The binder covers a strand-and-loop surface on a ubiquitin-like protein from Bilateria. The strands present isoleucines, valines and a histidine, while nearby loops add a glutamine, an exposed glycine, aromatic rings and arginines.

Target sequence: MSSSVPADMINLRLILVSGKTKEFLYSPNDSAADIAKHVYDNWPMDWEEEQVSSPNILRLIYQGRFLHGNVTLGALKLPLGKTTVMHLVARETLPEPNSQGQRNREKTGESNCCVIL

Starting binder sequence: GSSEDAEKYLEAYFDFMESFKSEVRELLKRTDDERELIRNFERIFKREFRKFLRRLREKGLEYFASEKARKRFANVFFQEFEDIFEDMLEER

This is the structural model for those sequences.
């Protein structure tokens, strides 16, 4: 048995609200919760200002949607051998299902058009 | 606090994402030409990114919308939105 055989992997580029980024390699079988724990346990030295108290508040955002902890990268059908960008944020609760997909839920029409400064 | 600021940032980011997707949907209705698609993707991204930065300033997040933040975010968001664009091309 050899874990050294190159597997089809996904390179995640994680971006923090601060704008800092770091890349990590994962397999399609890794869930959002697995990734959050791995990043917490391998917290980059240059992310010290963003350190969190537990992995349980780390959330991934993919293409504008929060990922539930049990969602795997394979379920998202991410391209293997390529880099995918996700936000990594600290948030104690996830919004209710579909709330980010219902962008007009609470602010219908108020701020979804261009604003002239 | 910083928790409230993160929420304001994410609201602006979600608006940026949805507005970009909307513009790309309209672009894809107009053309199949690869050069036109690429040029318009870049134009749409730049315009929407500037709106995103203005939205951040309106929310009181000026340090997120500074020229330094613009340079820090530009490459990462360009890649993210390029991936979204490619996914949308594949799905039509």
């Amino acid at each position: 048995m050899s874990s050294s055989v190159p597997a089809d992997m996904i390179n995640l580029r994680l971006i923090l609200v601060s704008g800092k980024t770091k890349e990590f390699l994962y397999s399609p079988n890794d869930s959002a919760a697995d990734i959050a724990k791995h990043v917490y346990d391998n917290w980059p030295m240059d992310w010290e200002e963003e350190q969190v108290s537990s992995p349980n508040i780390l959330r991934l955002i993919y293409q504008g949607r929060f990922l539930h902890g049990n969602v795997t990268l394979g379920a998202l059908k991410l391209p293997l051998g390529k880099t995918t960008v996700m936000h990594l944020v600290a948030r104690e609760t996830l919004p209710e299902p579909n709330s980010q997909g219902q962008r007009n839920r609470e602010k219908t029409g108020e701020s979804n058009c261009c604003v002239i400064l | 606090g910083s928790s409230e600021d993160a929420e304001k940032y994410l609201e602006a980011y979600f608006d940026f994402m949805e507005s970009f997707k909307s513009e790309v949907r309209e672009l894809l209705k107009r053309t199949d030409d690869e050069r036109e698609l690429i040029r318009n993707f870049e134009r749409i991204f730049k315009r929407e990114f500037r709106k995103f930065l203005r939205r951040l300033r309106e929310k009181g997040l000026e340090y997120f919308a500074s020229e330094k933040a613009r340079k820090r975010f530009a490459n990462v968001f360009f890649q993210e939105f390029e991936d979204i664009f490619e996914d949308m091309l594949e799905e039509r």

The binder has three helices and meets the target with the first and third. All structures and outcomes here come from a structure prediction model, not from measurement, so real binding may differ. Each design is compared with the working design, the best so far. Residues belong to the binder unless marked as the target's.

## Design 1

Phe77, in helix 3, rests against target Ile15 and His87, while Glu11 and Arg54 make no lasting contact. What do Glu11→Lys, Arg54→Leu and Phe77→Tyr do together?

Result: The design ranks worse. Tyr77 keeps both partners and the other two residues stay off the target, so the contacts do not explain the decline.

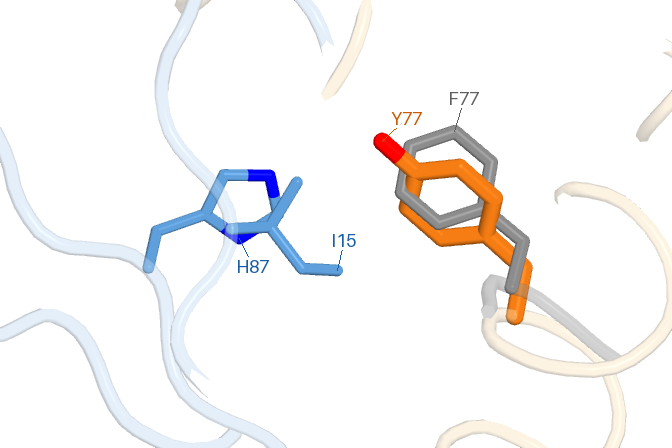
Phe77→Tyr beside target Ile15 and His87, with the old side chain gray, the new one orange and target residues blue. Here and below, any dashes link polar atoms that lie close in one sampled model; the text counts only contacts that most of the models share.

## Design 2

Leu10, in helix 1, touches target Val89, Asp87 in helix 3 hydrogen-bonds to target Gln63, and Glu18 has no regular partner. How do Leu10→Asn, Glu18→Phe and Asp87→Glu fare?

Result: They rank far worse, and the binder cannot be placed reliably. Putting a polar amide against a hydrophobic valine is one plausible cause.

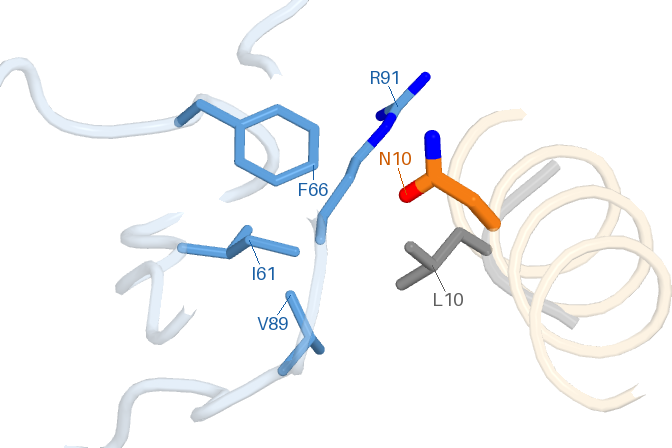
Leu10→Asn, overlaid on the earlier pose, with target Ile61, Phe66 and Val89.

## Design 3

Tyr9, in helix 1, lies against target Val17 and His87, hydrogen-bonding to the latter. Gln79, in helix 3, hydrogen-bonds to target Arg13 and touches target Val85. What follows from Tyr9→Phe and Gln79→Asn, with Glu18→Asp outside the interface?

Result: The set is predicted to be very harmful, leaving no dependable binding arrangement. Removing a hydroxyl and shortening an amide side chain may cost both hydrogen bonds.

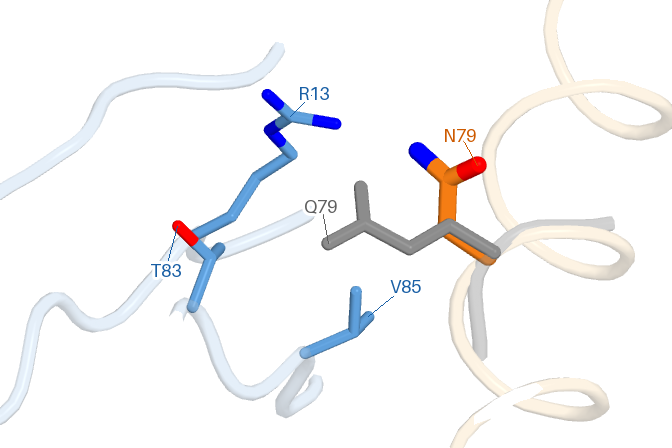
Gln79→Asn, overlaid on the earlier pose, with target Arg13, Thr83 and Val85.

## Design 4

Phe73, in helix 3, covers target Ile15, Ser18 and Gly19. Asp87 bonds to target Gln63, and Arg55 in helix 2 has no lasting contact. What about Arg55→Leu, Phe73→Met and Asp87→Phe?

Result: This ranks better and becomes the working design. Met73 touches target Ile15 and Gly19, while Leu55 and Phe87 find no consistent partner. Elsewhere, Ala6 now meets target Val17, and Phe64 meets target Gly19. Flexible methionine may let the binder settle closer, though no single mutation can be credited.

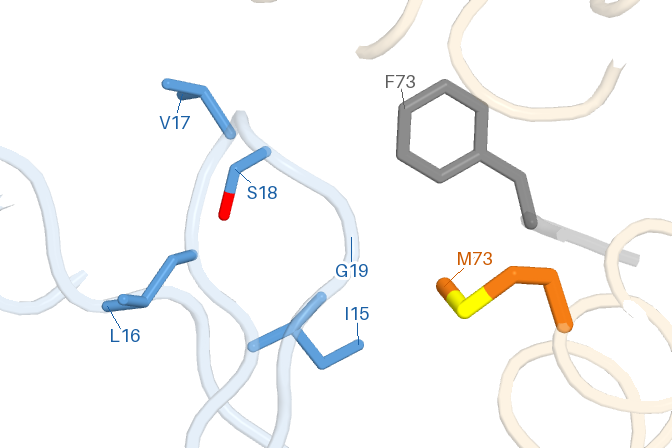
Phe73→Met beside the target stretch from Ile15 to Gly19.

## Design 5

Ala6 in helix 1, Leu10 and Phe77 touch target Val17, Val89 and His87, respectively. Where do Ala6→Gly, Leu10→Ile and Phe77→Met lead?

Result: The design ranks far worse. Ile10 adds target Ile61 and Phe66, and Glu80 gains a hydrogen bond to target His87, but Gly6 and Met77 only graze their partners. Losing a methyl group and an aromatic ring may outweigh the gains.

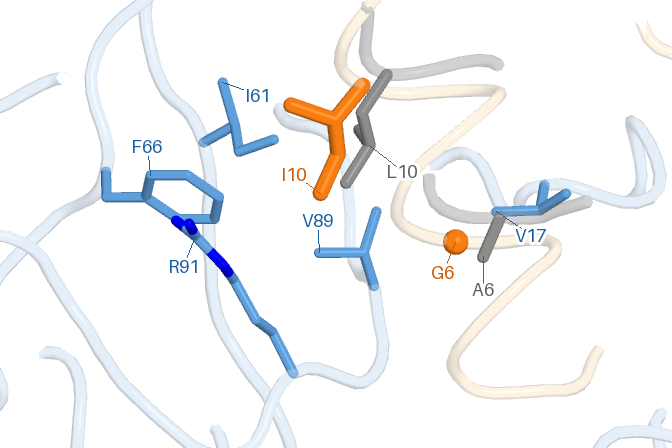
Leu10→Ile and Ala6→Gly with target Val17, Ile61, Phe66 and Val89.

## Design 6

Phe14, in helix 1, sits on target Ile61, Gly64 and Phe66, and Ile84 in helix 3 leans on target Gln63. What happens with Phe14→Leu and Ile84→Met?

Result: Both mutations preserve hydrophobicity, yet the pair is predicted to be very harmful, and the binder's position becomes uncertain. Leucine may lack the flat face needed to cover the glycine and its neighbors.

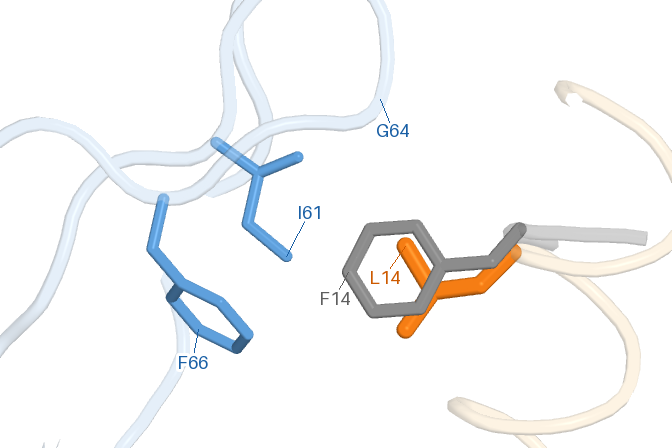
Phe14→Leu with target Ile61, Gly64 and Phe66.

## Design 7

Gln79 bonds to target Arg13, and both it and neighboring Glu80 touch target Val85. What is the effect of Gln79→Asn and Glu80→Trp?

Result: The binder ranks far worse and docks differently. Asn79 loses its contacts, while Trp80 lies on target Ile15 and His87. The shorter amide probably falls short of the arginine, and the bulky indole may not fit the earlier arrangement.

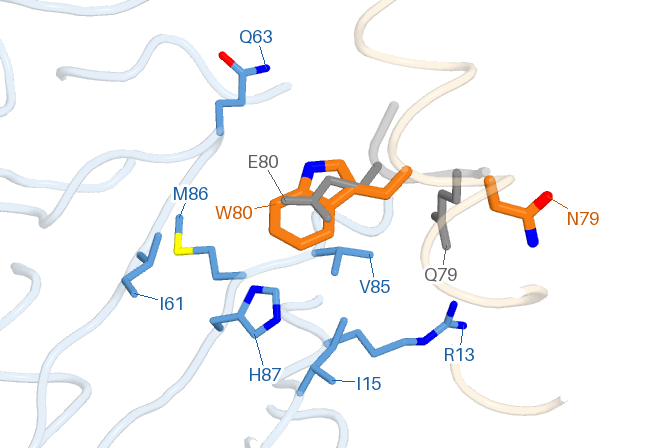
Glu80→Trp and Gln79→Asn with target Arg13, Ile15, Val85 and His87.

## Design 8

In a binder loop, Tyr63 touches target Val17 and Ser18, and Phe64 touches target Gly19. Phe77 rests on target His87. How do Tyr63→Phe, Phe64→Gly and Phe77→Tyr compare?

Result: They rank far worse. Phe63 keeps its contacts and Tyr77 adds a hydrogen bond to target His87, but Gly64 loses touch. The binder shifts, drawing Leu10 and Met73 off their partners. Glycine may loosen the loop as well as removing its ring.

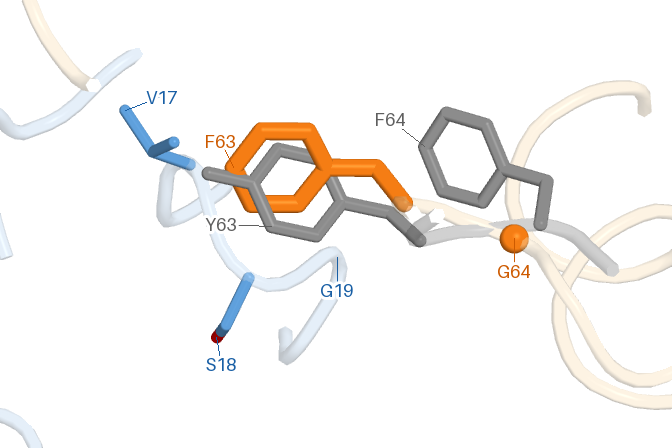
Tyr63→Phe and Phe64→Gly with target Val17, Ser18 and Gly19.

## Design 9

Phe14 covers the patch around target Gly64, and Glu80 touches target Val85. What do Phe14→Trp and Glu80→Gln bring?

Result: The pair is predicted to be very harmful, with no trustworthy placement. Tryptophan may be too large for the patch, although losing glutamate's charge could also matter.

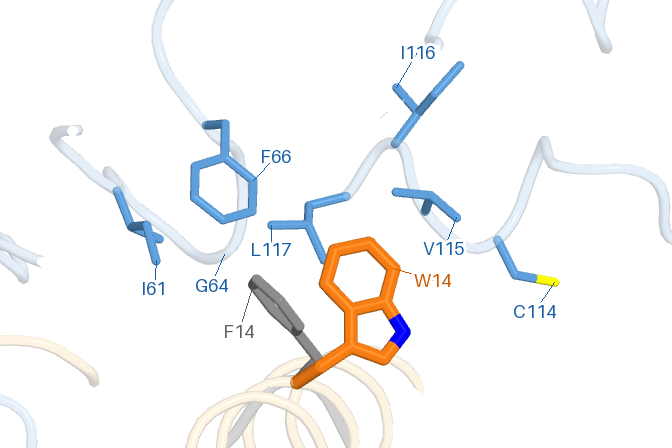
Phe14→Trp, overlaid on the earlier pose, with target Ile61, Gly64, Phe66 and Cys114 through Leu117.

## Design 10

In helix 1, Glu7 forms a salt bridge with target Arg91, Leu10 touches target Val89, and Glu18 has no partner. What about Glu7→Phe, Leu10→Lys and Glu18→Asp?

Result: This ranks far worse, and no clear docking emerges. A charge beside the hydrophobic valine is a likely liability, and phenylalanine cannot keep the salt bridge.

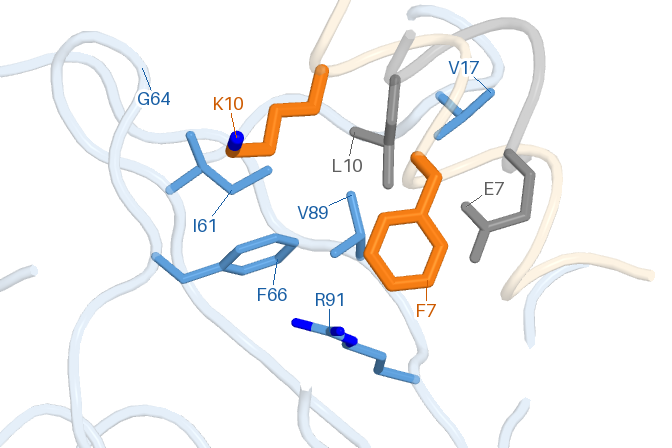
Leu10→Lys and Glu7→Phe with target Ile61, Phe66, Val89 and Arg91.

## Design 11

Glu7 pairs with target Arg91, Phe14 covers the target's Gly64 patch, and Phe64 meets target Gly19. How do Glu7→Arg, Phe14→Tyr and Phe64→Tyr fare?

Result: They are predicted to be very harmful, leaving the binder's placement unresolved. Arg7 may repel the target's arginine, and the hydroxyl of Tyr14 may be costly to bury.

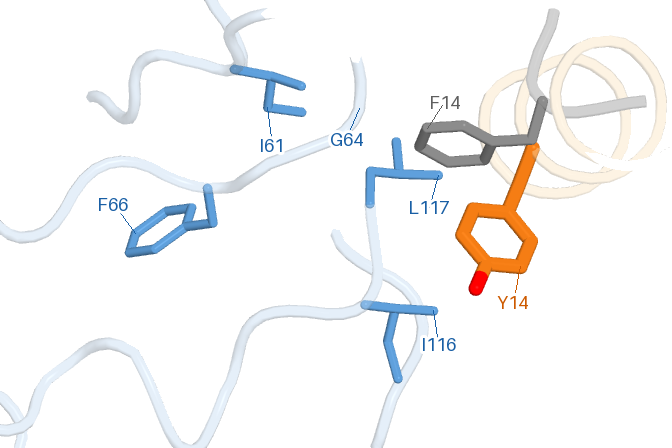
Phe14→Tyr with target Ile61, Gly64, Phe66, Ile116 and Leu117.

## Design 12

Phe64 touches target Gly19, Asp83 in helix 3 just brushes target Gln63 and Thr83, and Ile84 rests on that glutamine. What follows from Phe64→Tyr, Asp83→Gln and Ile84→Val?

Result: The set is predicted to be helpful and is carried forward. Gln83 hydrogen-bonds to the backbone of target Thr83 and Val85, Tyr64 touches target Val17 and bonds to its backbone, and Val84 keeps its partner. Tyr13 regains contact with target Gly64, though Met73 leaves target Ile15 and Lys21 nears the similarly charged target Arg65. The new backbone bonds plausibly explain the gain.

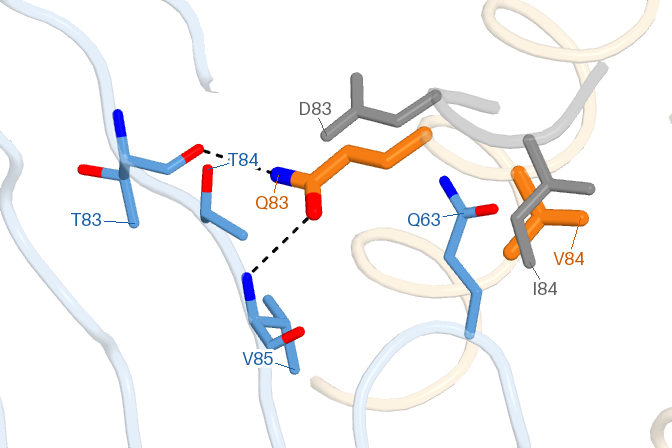
Asp83→Gln and Ile84→Val with target Gln63, Thr83, Thr84 and Val85.

## Design 13

Glu7 now has no lasting contact, while Glu80 still touches target Val85. Where do Glu7→Asp and Glu80→Leu lead?

Result: The design ranks far worse. The binder sits differently, with Asp7 salt-bridged to target Arg13 and Leu80 against target Val17 and Val89. As with tryptophan, a hydrophobic residue at position 80 may encourage a competing arrangement.

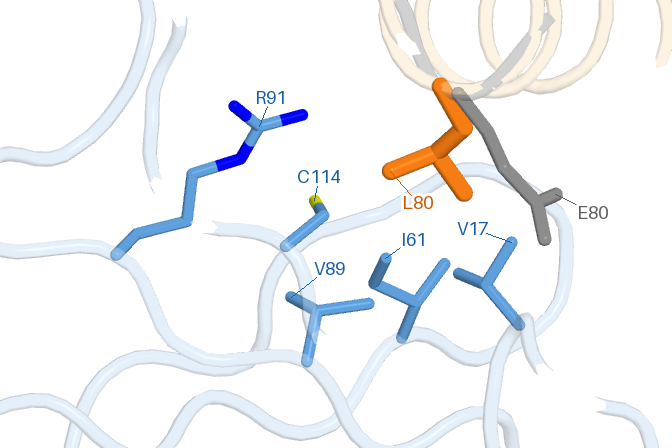
Glu80→Leu, with the old binder overlaid on the new pose, near target Val17, Ile61 and Val89.

## Design 14

Neither Glu7 nor Glu91, at the end of helix 3, consistently touches the target. What do Glu7→Ile and Glu91→Arg do?

Result: They are predicted to be harmless, ranking about the same, and are not kept. Ile7 reaches target Thr93, and the level outcome suggests that position 7 can do without a negative charge.

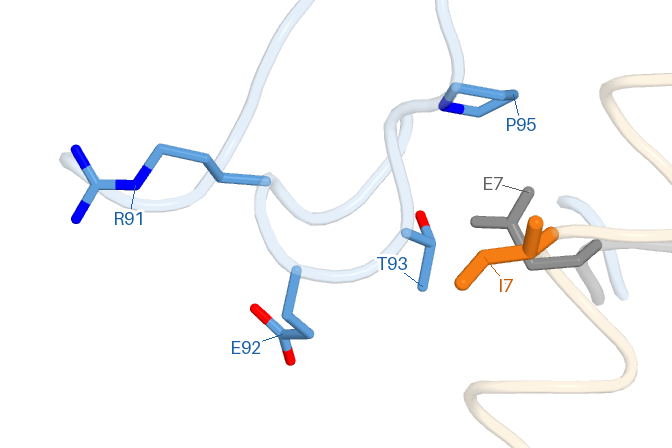
Glu7→Ile with target Arg91, Glu92, Thr93 and Pro95.

## Design 15

Tyr13, in helix 1, touches target Gly64 and His87, and Phe77 shares that histidine. Gln79 bonds to target Arg13 and touches target Val85. What happens with Tyr13→His, Phe77→Leu and Gln79→Met?

Result: This ranks far worse. His13 keeps only the histidine, Leu77 scarcely reaches it, and Met79 touches the arginine without a hydrogen bond. Leu10 gains target Ile61, which apparently cannot offset the thinner aromatic cover and the lost bond.

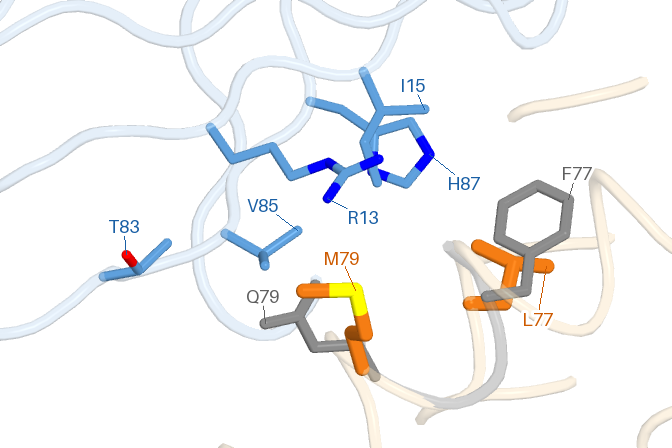
Gln79→Met and Phe77→Leu with target Arg13, Ile15, Val85 and His87.

## Design 16

Phe87 by now rests against target Gln63, while Asp5 in helix 1 has no regular partner. How do Asp5→Glu and Phe87→Thr compare?

Result: The pair ranks better and is kept. Glu5 stays off the target, and Thr87 hydrogen-bonds to target Gln63. A small, neutral hydroxyl side chain may suit that amide, though the two mutations are not tested separately.

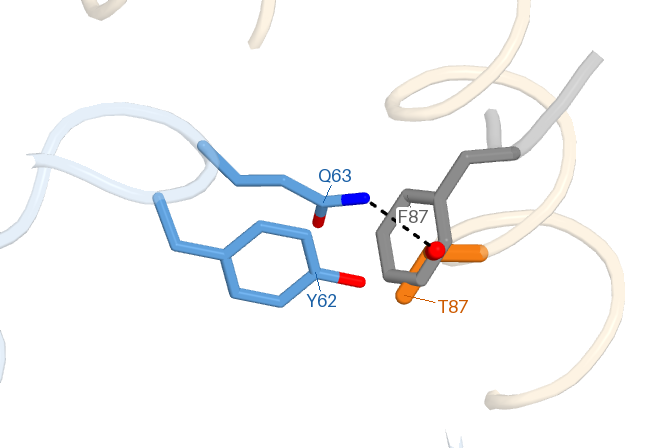
Phe87→Thr with target Tyr62 and Gln63.

## What the predictions favor

Design 16 is the best overall and ranks far better than the start. It carries Asp5→Glu, Arg55→Leu, Phe64→Tyr, Phe73→Met, Asp83→Gln, Ile84→Val and Asp87→Thr, the last by way of phenylalanine.

Final binder sequence: GSSEEAEKYLEAYFDFMESFKSEVRELLKRTDDERELIRNFERIFKREFRKFLRLLREKGLEYYASEKARKRMANVFFQEFEQVFETMLEER

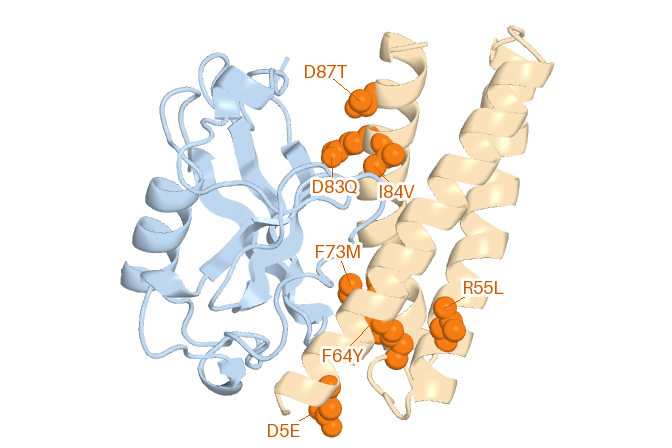
The final complex, with the target pale blue, the binder pale orange and side chains that differ from the start as orange spheres.

Every design combines mutations, so preferences at single positions are inferences. The predictions favor an aromatic center: Phe14 on target Ile61, Gly64 and Phe66, with Tyr9, Tyr13 and Phe77 around target His87. Beside it, Ala6 and Tyr63 cover target Val17, and flexible Met73 meets target Gly19. Leu10 and Tyr64 are retained, although their earlier contacts do not persist in the final model.

Along helix 3, the predictions favor neutral hydrogen-bonding groups with suitable reach: Gln79 for target Arg13, Gln83 for the backbone of target Thr83 and Val85, and Thr87 for target Gln63, which Val84 also touches.

They disfavor designs that replace Phe14 or Phe77, even with similar residues, or that shorten or remove the amide side chain at 79. They also argue against polar or charged residues at 10, hydrophobic residues at 80, and glycine at 6 or 64.